The target is an HTH-type transcriptional regulator from Halobacteria; the sequence used may be only one domain of it.

Target sequence: MSDADSSVARERVIESMEQSAEVYGLSRSSGRIYGVLYFAAEPLSIPELVDETGYAKSTVSNVTRTLSRVGLIHRKSSAGGGRRVRFEAERDVWFILQDVFQQYIQREVQTTLRTIRRAEEQVPPDAREQEHIQNLRETYEDLEEIVQLASDYSAAELREALEAYEQ

Starting binder, a 64-residue minibinder: MSEELRRLKAVRKAQIALYRRFKRRADAGELPDDEKAKGIIGHGQLDLIISILLALAEKRDRNQ

Computed backbone of the complex, before any changes:
């Protein structure tokens, strides 16, 4: 994958994190700051987060405090022994929590599949609608397989696979 | 466009439809707080996974 393609994929994920956070009363900036830290190669300081996101320093300071209190990011000392605070995303906690939340998504996909399968049984076999319903079933079966396979990978494994593909 | 890429684009549409249903239920006040939290995290991870798979499939299709 080219550098441009990798950047586009990463930005789409970060935008999704912003949108999800906003829906539930977390700020869009919380989702973006967590996402930037999630993909960062090393811990980032508040000035670096300001540079990366364009948010005001007060916004970044407040968000990093909030994310730290809930355990989604961690404060780290700088590598040079200075007193500047840096942050990194908690990735392992995210994936532990996601075993529970992938079961949520798997349940939603399976519920939708049951509905599609019932509709397929109720439509006459030679109706024009049958092809559309079968295509929809196959798409949700693909989605279900992806959800099941994703439970086998950690955040680190996914990141390594993406980085290896980019080379 | 390869069959793999076409199927993944269809999967992306299905993933977006699931997210929109979740959003409608959440906006309507139909979800307990724990279901909202699970939904935010789960849909975020699903979006990440599908976005990565699409990027990989697009690169493979371009290189053929």
């Amino acid at each position: 994958m080219s550098d441009a393609d990798s950047s586009v994929a990463r930005e789409r994920v970060i935008e999704s994190m912003e949108q999800s956070a906003e829906v539930y009363g977390l700020s869009r900036s919380s989702g973006r700051i967590y996402g930037v830290l999630y993909f960062a190669a090393e811990p980032l300081s508040i000035p670096e987060l300001v540079d990366e996101t364009g948010y005001a320093k007060s916004t970044v300071s407040n968000v990093t405090r909030t994310l730290s209190r809930v355990g989604l990011i961690h404060r780290k000392s700088s590598a040079g022994g200075g007193r500047r605070v840096r942050f990194e995303a908690e990735r392992d906690v995210w994936f532990i929590l996601q075993d529970v939340f992938q079961q949520y998504i798997q349940r939603e996909v399976q519920t939708t599949l049951r509905t599609i399968r019932r509709a397929e049984e109720q439509v006459p076999p030679d109706a024009r609608e049958q092809e559309h319903i079968q295509n929809l079933r196959e798409t949700y079966e693909d989605l279900e397989e992806i959800v099941q396979l994703a439970s086998d990978y950690s955040a680190a494994e996914l990141r390594e696979a993406l980085e290896a593909y980019e080379q | 466009m390869s069959e793999e890429l076409r199927r993944l684009k269809a999967v992306r549409k299905a993933q977006i439809a699931l997210y929109r249903r979740f959003k409608r239920r959440a906006d309507a006040g139909e979800l307990p707080d724990d279901e909202k939290a699970k939904g935010i995290i789960g849909h975020g991870q699903l979006d990440l996974i599908i976005s990565i798979l699409l990027a990989l499939a697009e690169k493979r299709d371009r290189n053929q």

Every structure and effect described here was computed by a structure prediction model, not measured, and real binding may turn out differently.

### Trial 1: Asp47 to Ala

Asp47 sits on the binder's second helix and had no lasting contact with the target in the starting design, which was the first running best. The substitution swapped a charged side chain for a small, neutral one.

With Ala47, the binder was expected to bind about as tightly as before, so the starting design stayed the running best. Ala47 made no steady contact either. Elsewhere, the binder's Glu35 lost its salt bridge with the target's Arg107, and Lys38 lost its packing against Tyr104. The near-tie suggests that neither contact was decisive alone.

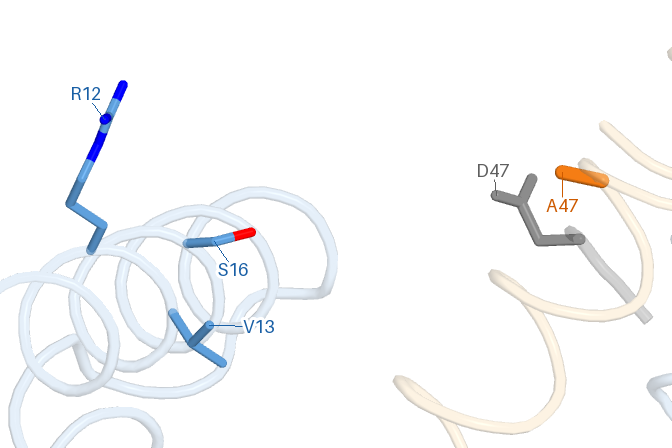
Close-up of Asp47 to Ala, with the old side chain in gray, the new one in orange, and the target's Arg12, Val13 and Ser16 in blue. The close-ups each come from a single predicted structure, whose polar contacts are dashed; the discussion ignores those that don't recur across predictions.

### Trial 2: Ile50 to Glu

Ile50, on helix 2 of the binder, rested against the target's Ile146, one greasy side chain on another. The substitution put a negative charge there.

Contact with the target was predicted to persist at much the same strength, and the running best did not change. Glu50 kept only a light touch on the target's Leu143. Meanwhile the binder's Lys59 gave up its contacts with Tyr165 and formed a salt bridge with the target's Glu166. That new ion pair may have helped offset the lost hydrophobic contact, though this is an inference.

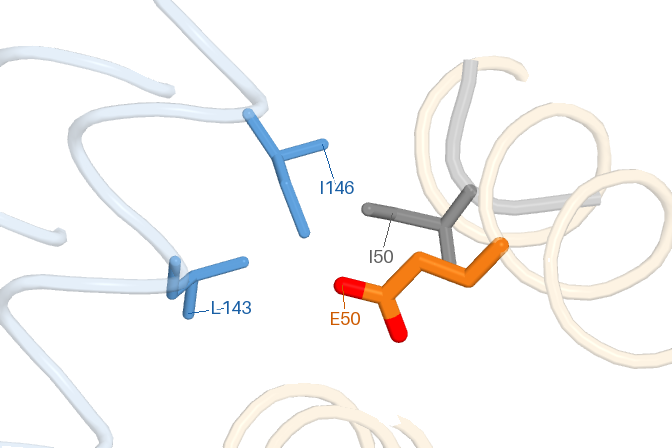
Close-up of Ile50 to Glu, with the target's Leu143 and Ile146.

### Trial 3: Ser51 to Asp

Ser51 is also on helix 2, and it had no steady partner on the target. The substitution added a negative charge at a position that was not doing visible work.

If I had to sum up the predicted effect in a word, it'd be neutral. The starting design remained the running best. Asp51 found no steady partner, while three contacts disappeared elsewhere: Lys38 with the target's Val100, Leu56 with Tyr165, and the hydrogen bond from Lys59 to the backbone of Tyr165. The contacts alone would have suggested some cost, so they don't explain the tie.

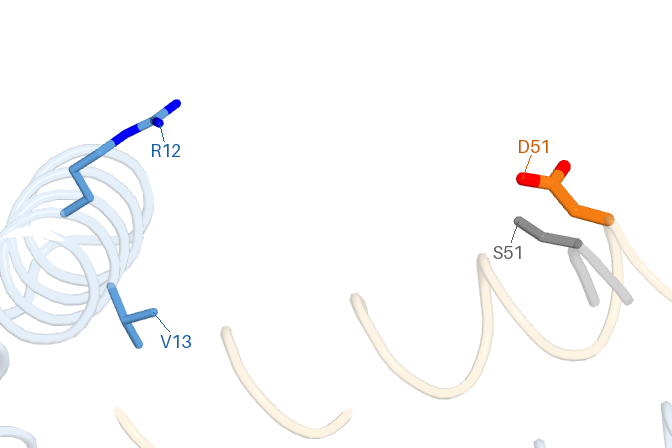
Close-up of Ser51 to Asp, with the target's Arg12 and Val13.

### Trial 4: Leu56 to Met

Leu56, towards the end of helix 2, packed against the target's Tyr165. Met is similar in size and also hydrophobic, but more flexible.

Predicted binding after the substitution was on par with that of the running best, which was kept. Met56 still packed against Tyr165. The likely reason is simple: one hydrophobic side chain did the job of another.

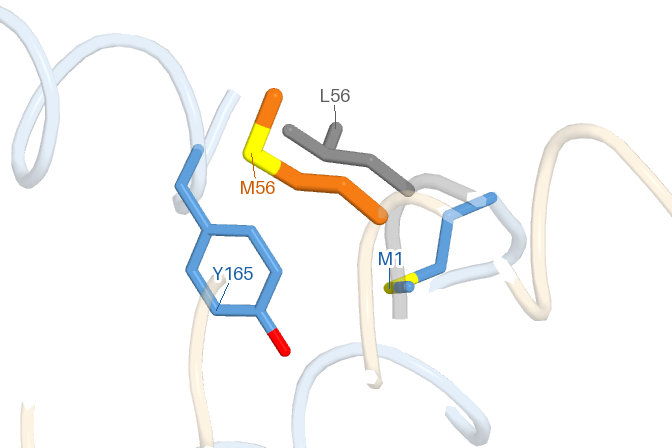
Close-up of Leu56 to Met, with the target's Met1 and Tyr165.

### Trial 5: Leu8 to Trp

Leu8 is on the binder's first helix, where it made only slight contact with the target's Ile146. Trp is much larger and aromatic, offering more surface to bury.

Contact with the target was predicted to weaken, so Leu8 stayed. Trp8 did pack more fully against Ile146, but the salt bridge between the binder's Glu35 and the target's Arg107 was gone. Trp may simply have been too bulky to fit here without disturbing something else.

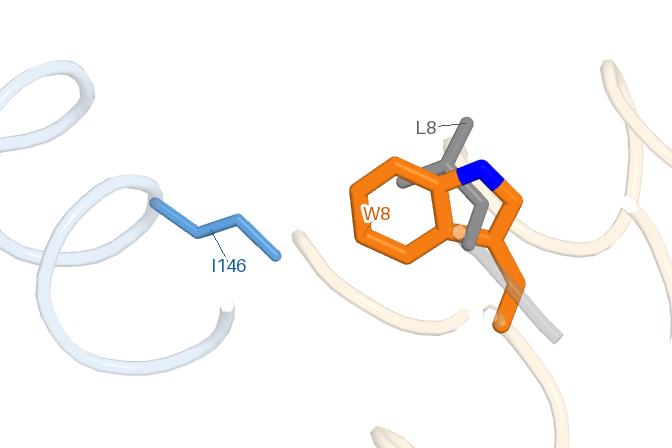
Close-up of Leu8 to Trp, with the target's Ile146.

### Trial 6: Lys38 to Met

Lys38 lies near the start of helix 2. Its side chain packed against the target's Val100 and Tyr104, a mostly hydrophobic setting for a charged residue. The substitution removed the charge and kept a long side chain.

With Met38, the binder was expected to bind more tightly, and this design became the running best. Met38 held on to Val100 and Tyr104 and added the target's Val70. Lys59 lost its hydrogen bond to the backbone of Tyr165, evidently without cancelling the gain. A long, uncharged side chain probably suits this greasy patch better than Lys.

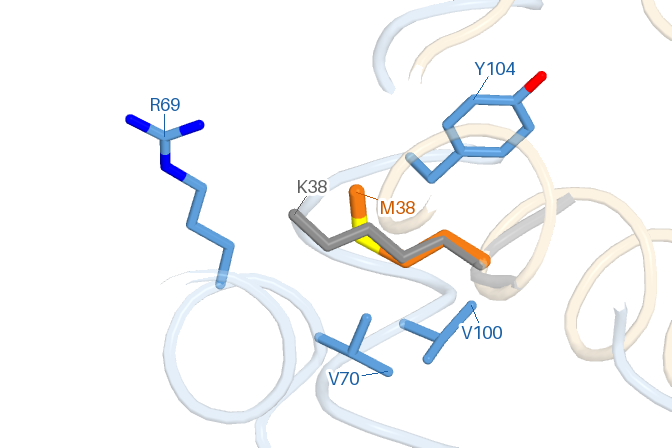
Close-up of Lys38 to Met, with the old binder laid onto the new pose and the target's Arg69, Val70, Val100 and Tyr104.

### Trial 7: Leu46 to Arg

From here the running best carried Met38. Leu46, in the middle of helix 2, packed against the target's Phe101 and Leu143. The substitution replaced it with a longer, positively charged residue.

If I had to sum up the prediction in a word, it'd be worse, and by a wide margin. Leu46 was retained. The model could no longer place the binder on the target with confidence, so there are no new contacts worth reading. A positive charge between two hydrophobic partners is the probable culprit.

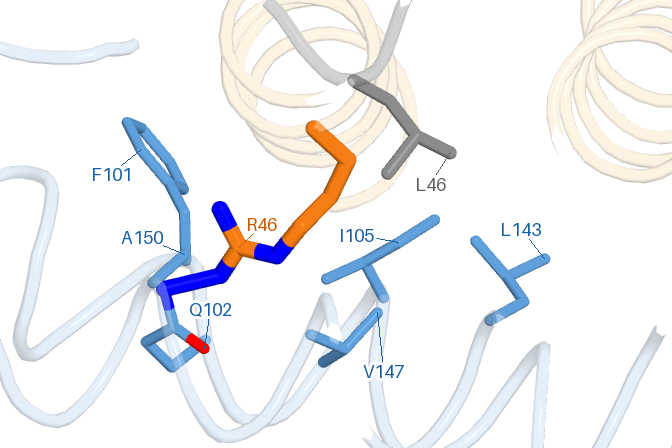
Close-up of Leu46 to Arg, with the target's Phe101, Gln102, Ile105, Leu143, Val147 and Ala150.

### Trial 8: Gln45 to Ile

Gln45, next door on helix 2, packed against the target's Leu97 and Phe101. Both are hydrophobic, so Ile looks like a natural candidate.

Predicted binding was on par with that of the running best, which was left as it was. Ile45 touched the same two residues, and the neighbouring Leu46 gained contact with the target's Ile105. Since the side chain's main partners did not change, a similar result is not surprising.

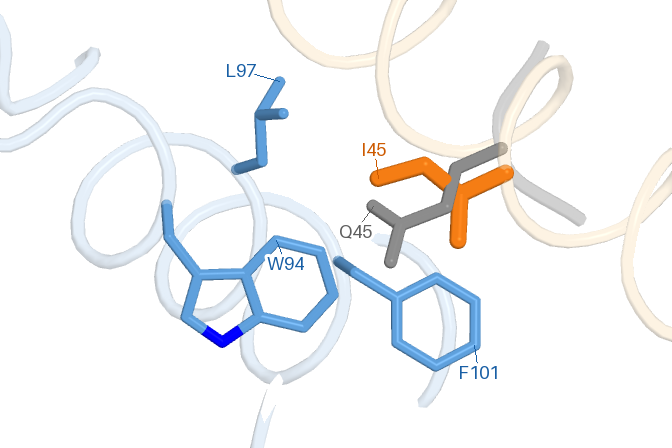
Close-up of Gln45 to Ile, with the target's Trp94, Leu97 and Phe101.

### Trial 9: Asp61 to Glu

Asp61 is near the binder's C-terminal end and had no steady contact with the target. Glu keeps the negative charge and is slightly longer.

Contact with the target was predicted to persist essentially unchanged, and Asp61 stayed. Glu61 did not reach a steady partner either, which fits the flat result.

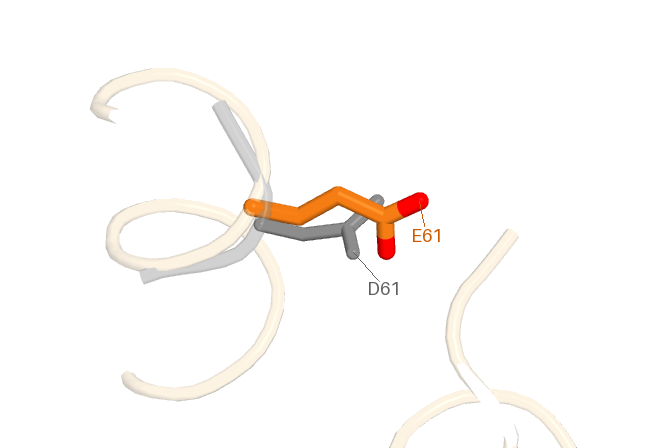
Close-up of Asp61 to Glu, with no target residue close enough to be drawn.

### Trial 10: Leu56 to Ile

This trial returned to position 56, where Leu packed against the target's Tyr165. Ile has the same number of carbons but a different, branched shape.

With Ile56, the binder was expected to bind about as tightly as the running best, so Leu56 was kept. Ile56 still packed against Tyr165, added the target's Leu162, and made a hydrogen bond to Tyr165 through its own backbone. The extra contacts brought no clear predicted benefit. Together with the Met trial, this suggests that position 56 accepts several hydrophobic shapes.

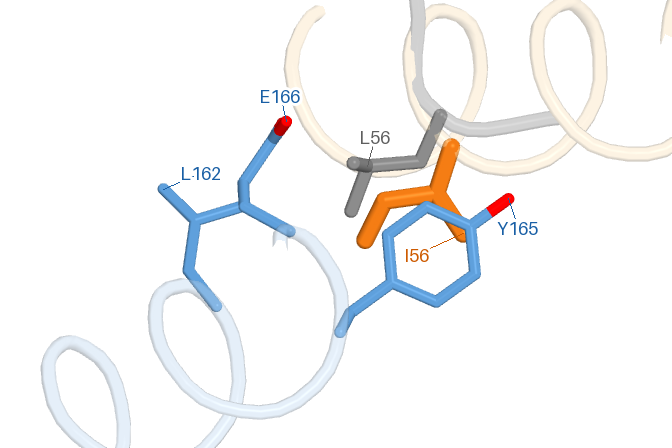
Close-up of Leu56 to Ile, with the target's Leu162, Tyr165 and Glu166.

### Trial 11: His43 to Gln

His43, on helix 2, packed against the target's Ile105. Gln is polar too, but it lacks the aromatic ring.

If I had to sum up the predicted effect in a word, it'd be neutral, and His43 remained. Gln43 made only light contact with the target's Tyr104 and Ile105. The weaker touch without a clear penalty suggests that His43 was contributing little.

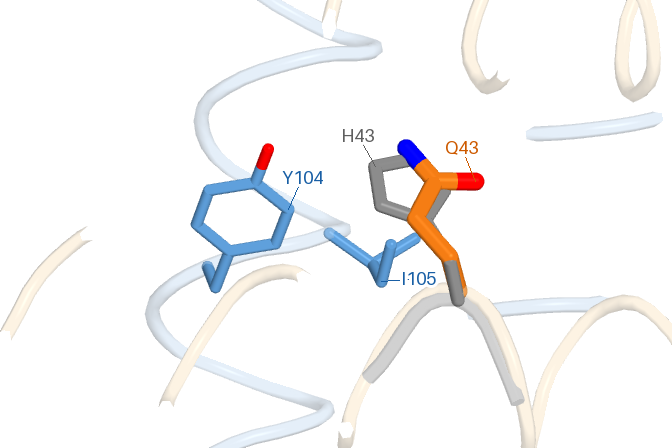
Close-up of His43 to Gln, with the target's Tyr104 and Ile105.

### Trial 12: Ala17 to Met

Ala17 is on helix 1 and only grazed the target's Tyr140. Met is much longer and could, in principle, cover more of that ring.

Contact with the target was predicted to hold at about the same strength, so the running best kept Ala17. Met17 still only grazed Tyr140. The added length produced no firmer contact, which may be why nothing was gained.

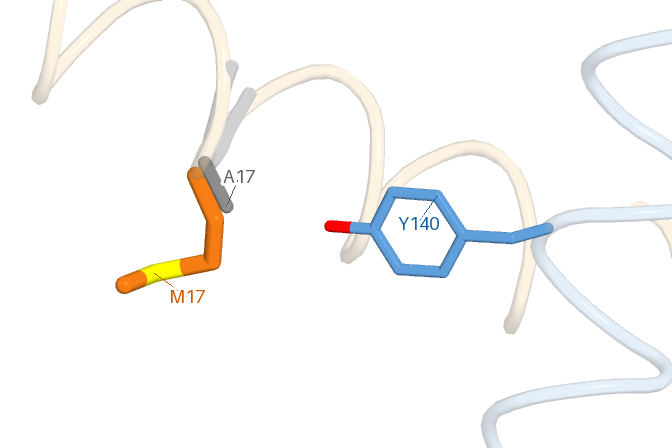
Close-up of Ala17 to Met, with the target's Tyr140.

### Trial 13: Ala55 to Lys

Ala55, in the later part of helix 2, had no steady contact with the target. The substitution brought in a long, positively charged side chain.

Predicted binding was better than that of the running best, so Lys55 was carried forward alongside Met38. Lys55 formed a hydrogen bond to the target's Tyr165 and also packed against it. A side chain long enough to reach Tyr165, with a polar end to bond to it, is the likely source of the gain.

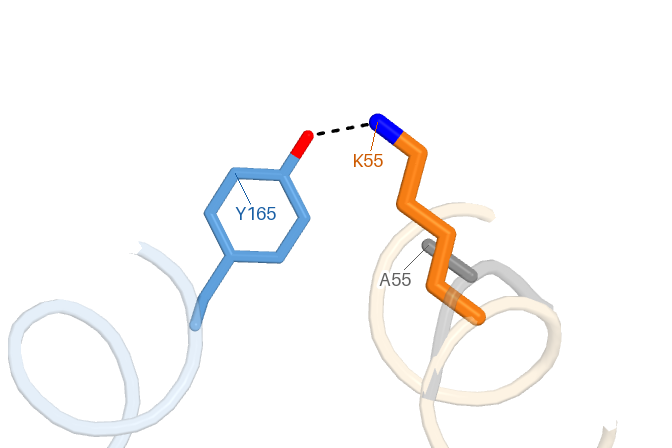
Close-up of Ala55 to Lys, with the target's Tyr165.

### Trial 14: Ala37 to Ile

Ala37, near the start of helix 2, packed against the target's Leu26. Ile is bulkier and more hydrophobic.

With Ile37, the binder was expected to bind less tightly, and Ala37 was kept. Ile37 touched Leu26 and gained Val70, but neighbours lost contacts: Lys36 with the target's Gly25, Ile41 with Tyr24, and Gln45 through its hydrogen bond to the backbone of Leu97. The extra bulk probably cost more around it than it earned.

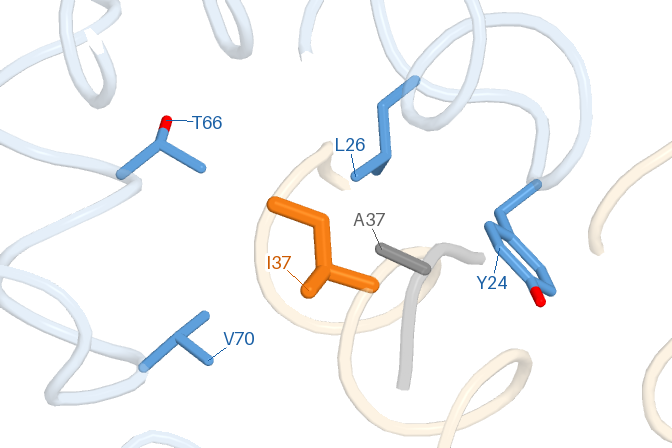
Close-up of Ala37 to Ile, with the target's Tyr24, Leu26, Thr66 and Val70.

### Trial 15: Phe22 to Leu

Phe22 is on helix 1 and made only slight contact with the target's Tyr104. Leu is still hydrophobic, but smaller and not aromatic.

Contact with the target was predicted to weaken greatly, so Phe22 stayed. Oddly, Leu22 packed more firmly against Tyr104, and the binder's Ala10 and Leu46 picked up the target's Thr139 and Val147. Against that, the Glu35 salt bridge with Arg107, the Gln45 hydrogen bond to the backbone of Leu97, and the Leu46 contact with Phe101 were all lost. Those losses may account for part of the drop, but the contacts don't fully explain its size.

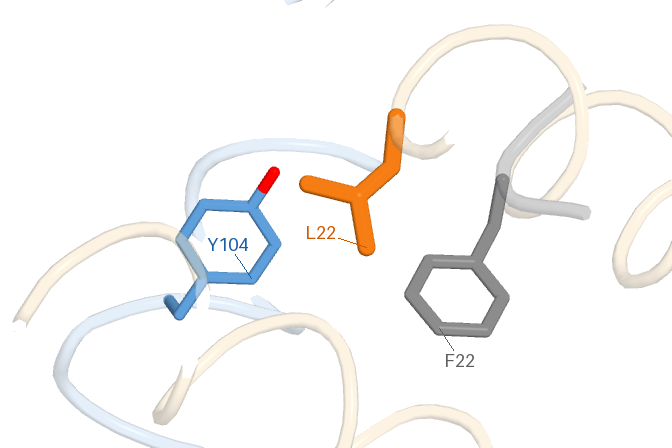
Close-up of Phe22 to Leu, with the target's Tyr104.

### Trial 16: Lys55 to Tyr

This trial revisited Lys55, which was bonded to and packed against the target's Tyr165. Tyr can also form hydrogen bonds, but it is aromatic and uncharged.

If I had to sum up the prediction in a word, it'd be worse, and far so. Lys55 was kept. Tyr55 had no steady contact with the target, and Lys36 lost Gly25, while Ala14 gained a hydrogen bond from its backbone to the target's Tyr140. Losing the Tyr165 contacts is the most likely reason for the fall.

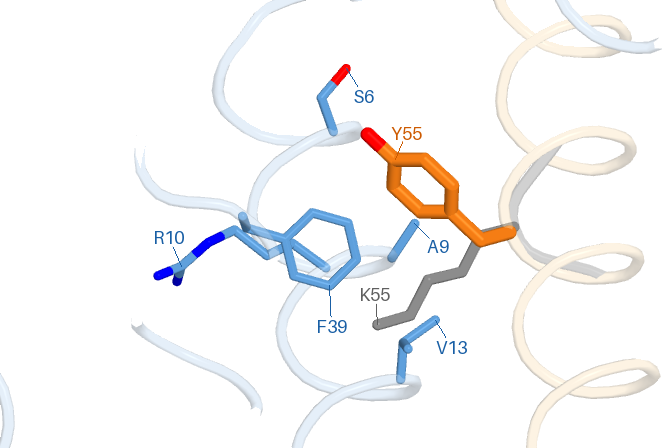
Close-up of Lys55 to Tyr, with the old binder laid onto the new pose and the target's Ser6, Ala9, Arg10, Val13 and Phe39.

### Trial 17: Gly39 to Ala

Gly39, on helix 2, lay close to the target's Tyr104 with only slight contact. Ala adds a single methyl group.

Predicted binding was far worse than that of the running best, which kept its Gly. Ala39 packed against Tyr104, but the whole binder shifted its pose. Glu35, Gln45 and Ile52 found new partners in the target's Tyr104, Trp94 and Leu158, while Lys36 lost Gly25 and Ile41 lost Tyr24 and Val100. There may be no room here for even a small side chain.

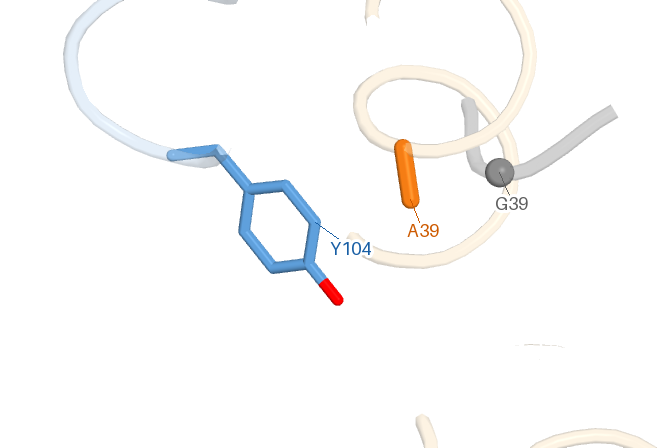
Close-up of Gly39 to Ala, with the target's Tyr104.

### Trial 18: Asp61 to Glu

The substitution from trial 9 came up again, this time with Lys55 in place. Asp61 still had no steady contact with the target.

With Glu61, the binder was again expected to bind about as tightly, and Asp61 was retained. Glu61 reached nothing steady. Lys55 lost its packing against Tyr165, yet the prediction barely moved, and the contacts don't show why.

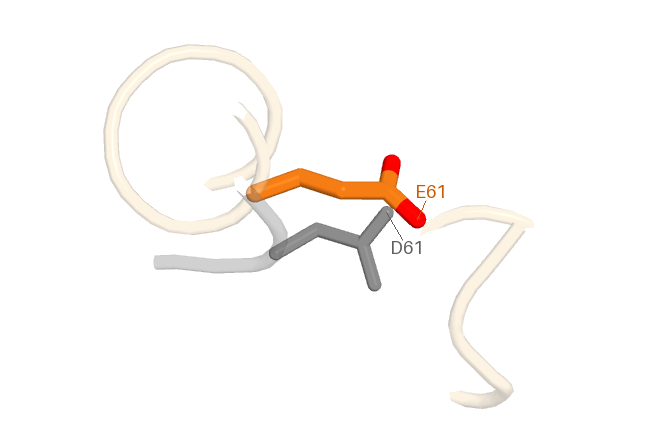
Close-up of Asp61 to Glu in the later design, with no target residue close enough to be drawn.

### Trial 19: Met38 to Val

The last trial went back to Met38, which packed against the target's Val70, Val100 and Tyr104. Val is also hydrophobic, but shorter.

Contact with the target was predicted to weaken greatly, so Met38 stayed. Val38 kept Val70 and Tyr104 but lost Val100. Asp34 gained a salt bridge with the target's Arg69 and Ile40 gained Gly25, while Glu35 lost its salt bridge with Arg107 and Lys36 lost Gly25. The shorter side chain probably could not cover the same patch.

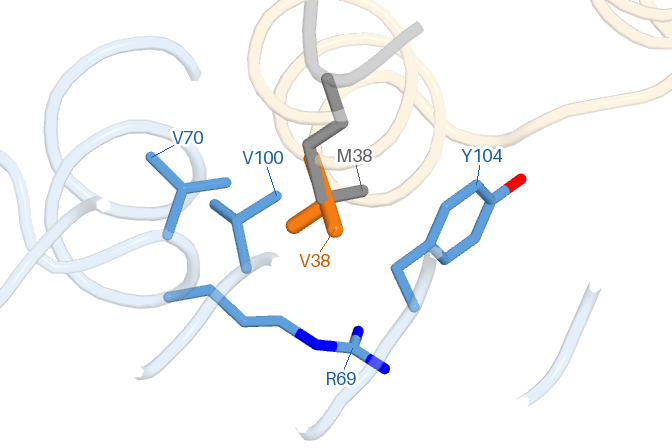
Close-up of Met38 to Val, with the target's Arg69, Val70, Val100 and Tyr104.

### Where the design ended up

The overall best was the design from trial 13: the starting binder with Lys38 to Met and Ala55 to Lys. Its predicted binding was far better than that of the start.

Final binder: MSEELRRLKAVRKAQIALYRRFKRRADAGELPDDEKAMGIIGHGQLDLIISILLKLAEKRDRNQ

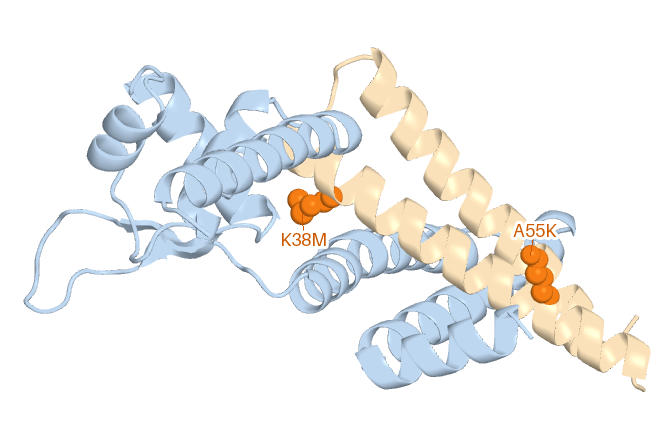
The whole final complex, with the target in pale blue, the binder in pale orange, and the side chains that differ from the start as orange spheres.

### What this target wants from a binder

The predictions favor a hydrophobic stripe along helix 2 of the binder. Position 38 wants a long, uncharged side chain to cover the target's Val70, Val100 and Tyr104: Met beat Lys, and Val fell well short of Met. Position 46 favors Leu against Phe101 and Leu143, and Arg there was strongly disfavored. Position 56 accepted Leu, Met or Ile beside Tyr165.

Position 55 favors Lys, which can both bond to and pack against Tyr165; Ala and Tyr were each predicted to do less well. Positions 37 and 39 want to stay small, as Ala and Gly. On helix 1, Phe22 is worth keeping although it touches little, and Trp at position 8 is best avoided.

Positions 17, 43, 45, 47, 50, 51 and 61 tolerated the substitutions tried, so they offer freedom rather than obvious gains. Ile50 to Glu is a reminder that a charge on a greasy contact is not always costly in the model.

The final model also shows salt bridges from the binder's Arg7 to Asp142, Arg21 to Glu108 and Glu35 to Arg107. None of these binder residues was substituted, so their value is untested. The Glu35 bridge vanished in several trials, one of them a near-tie, so its weight is uncertain.

The broad lesson is to match length and polarity to the patch being covered, and to check what a bulkier side chain does to its neighbours. More contact at one position often came with a worse prediction overall.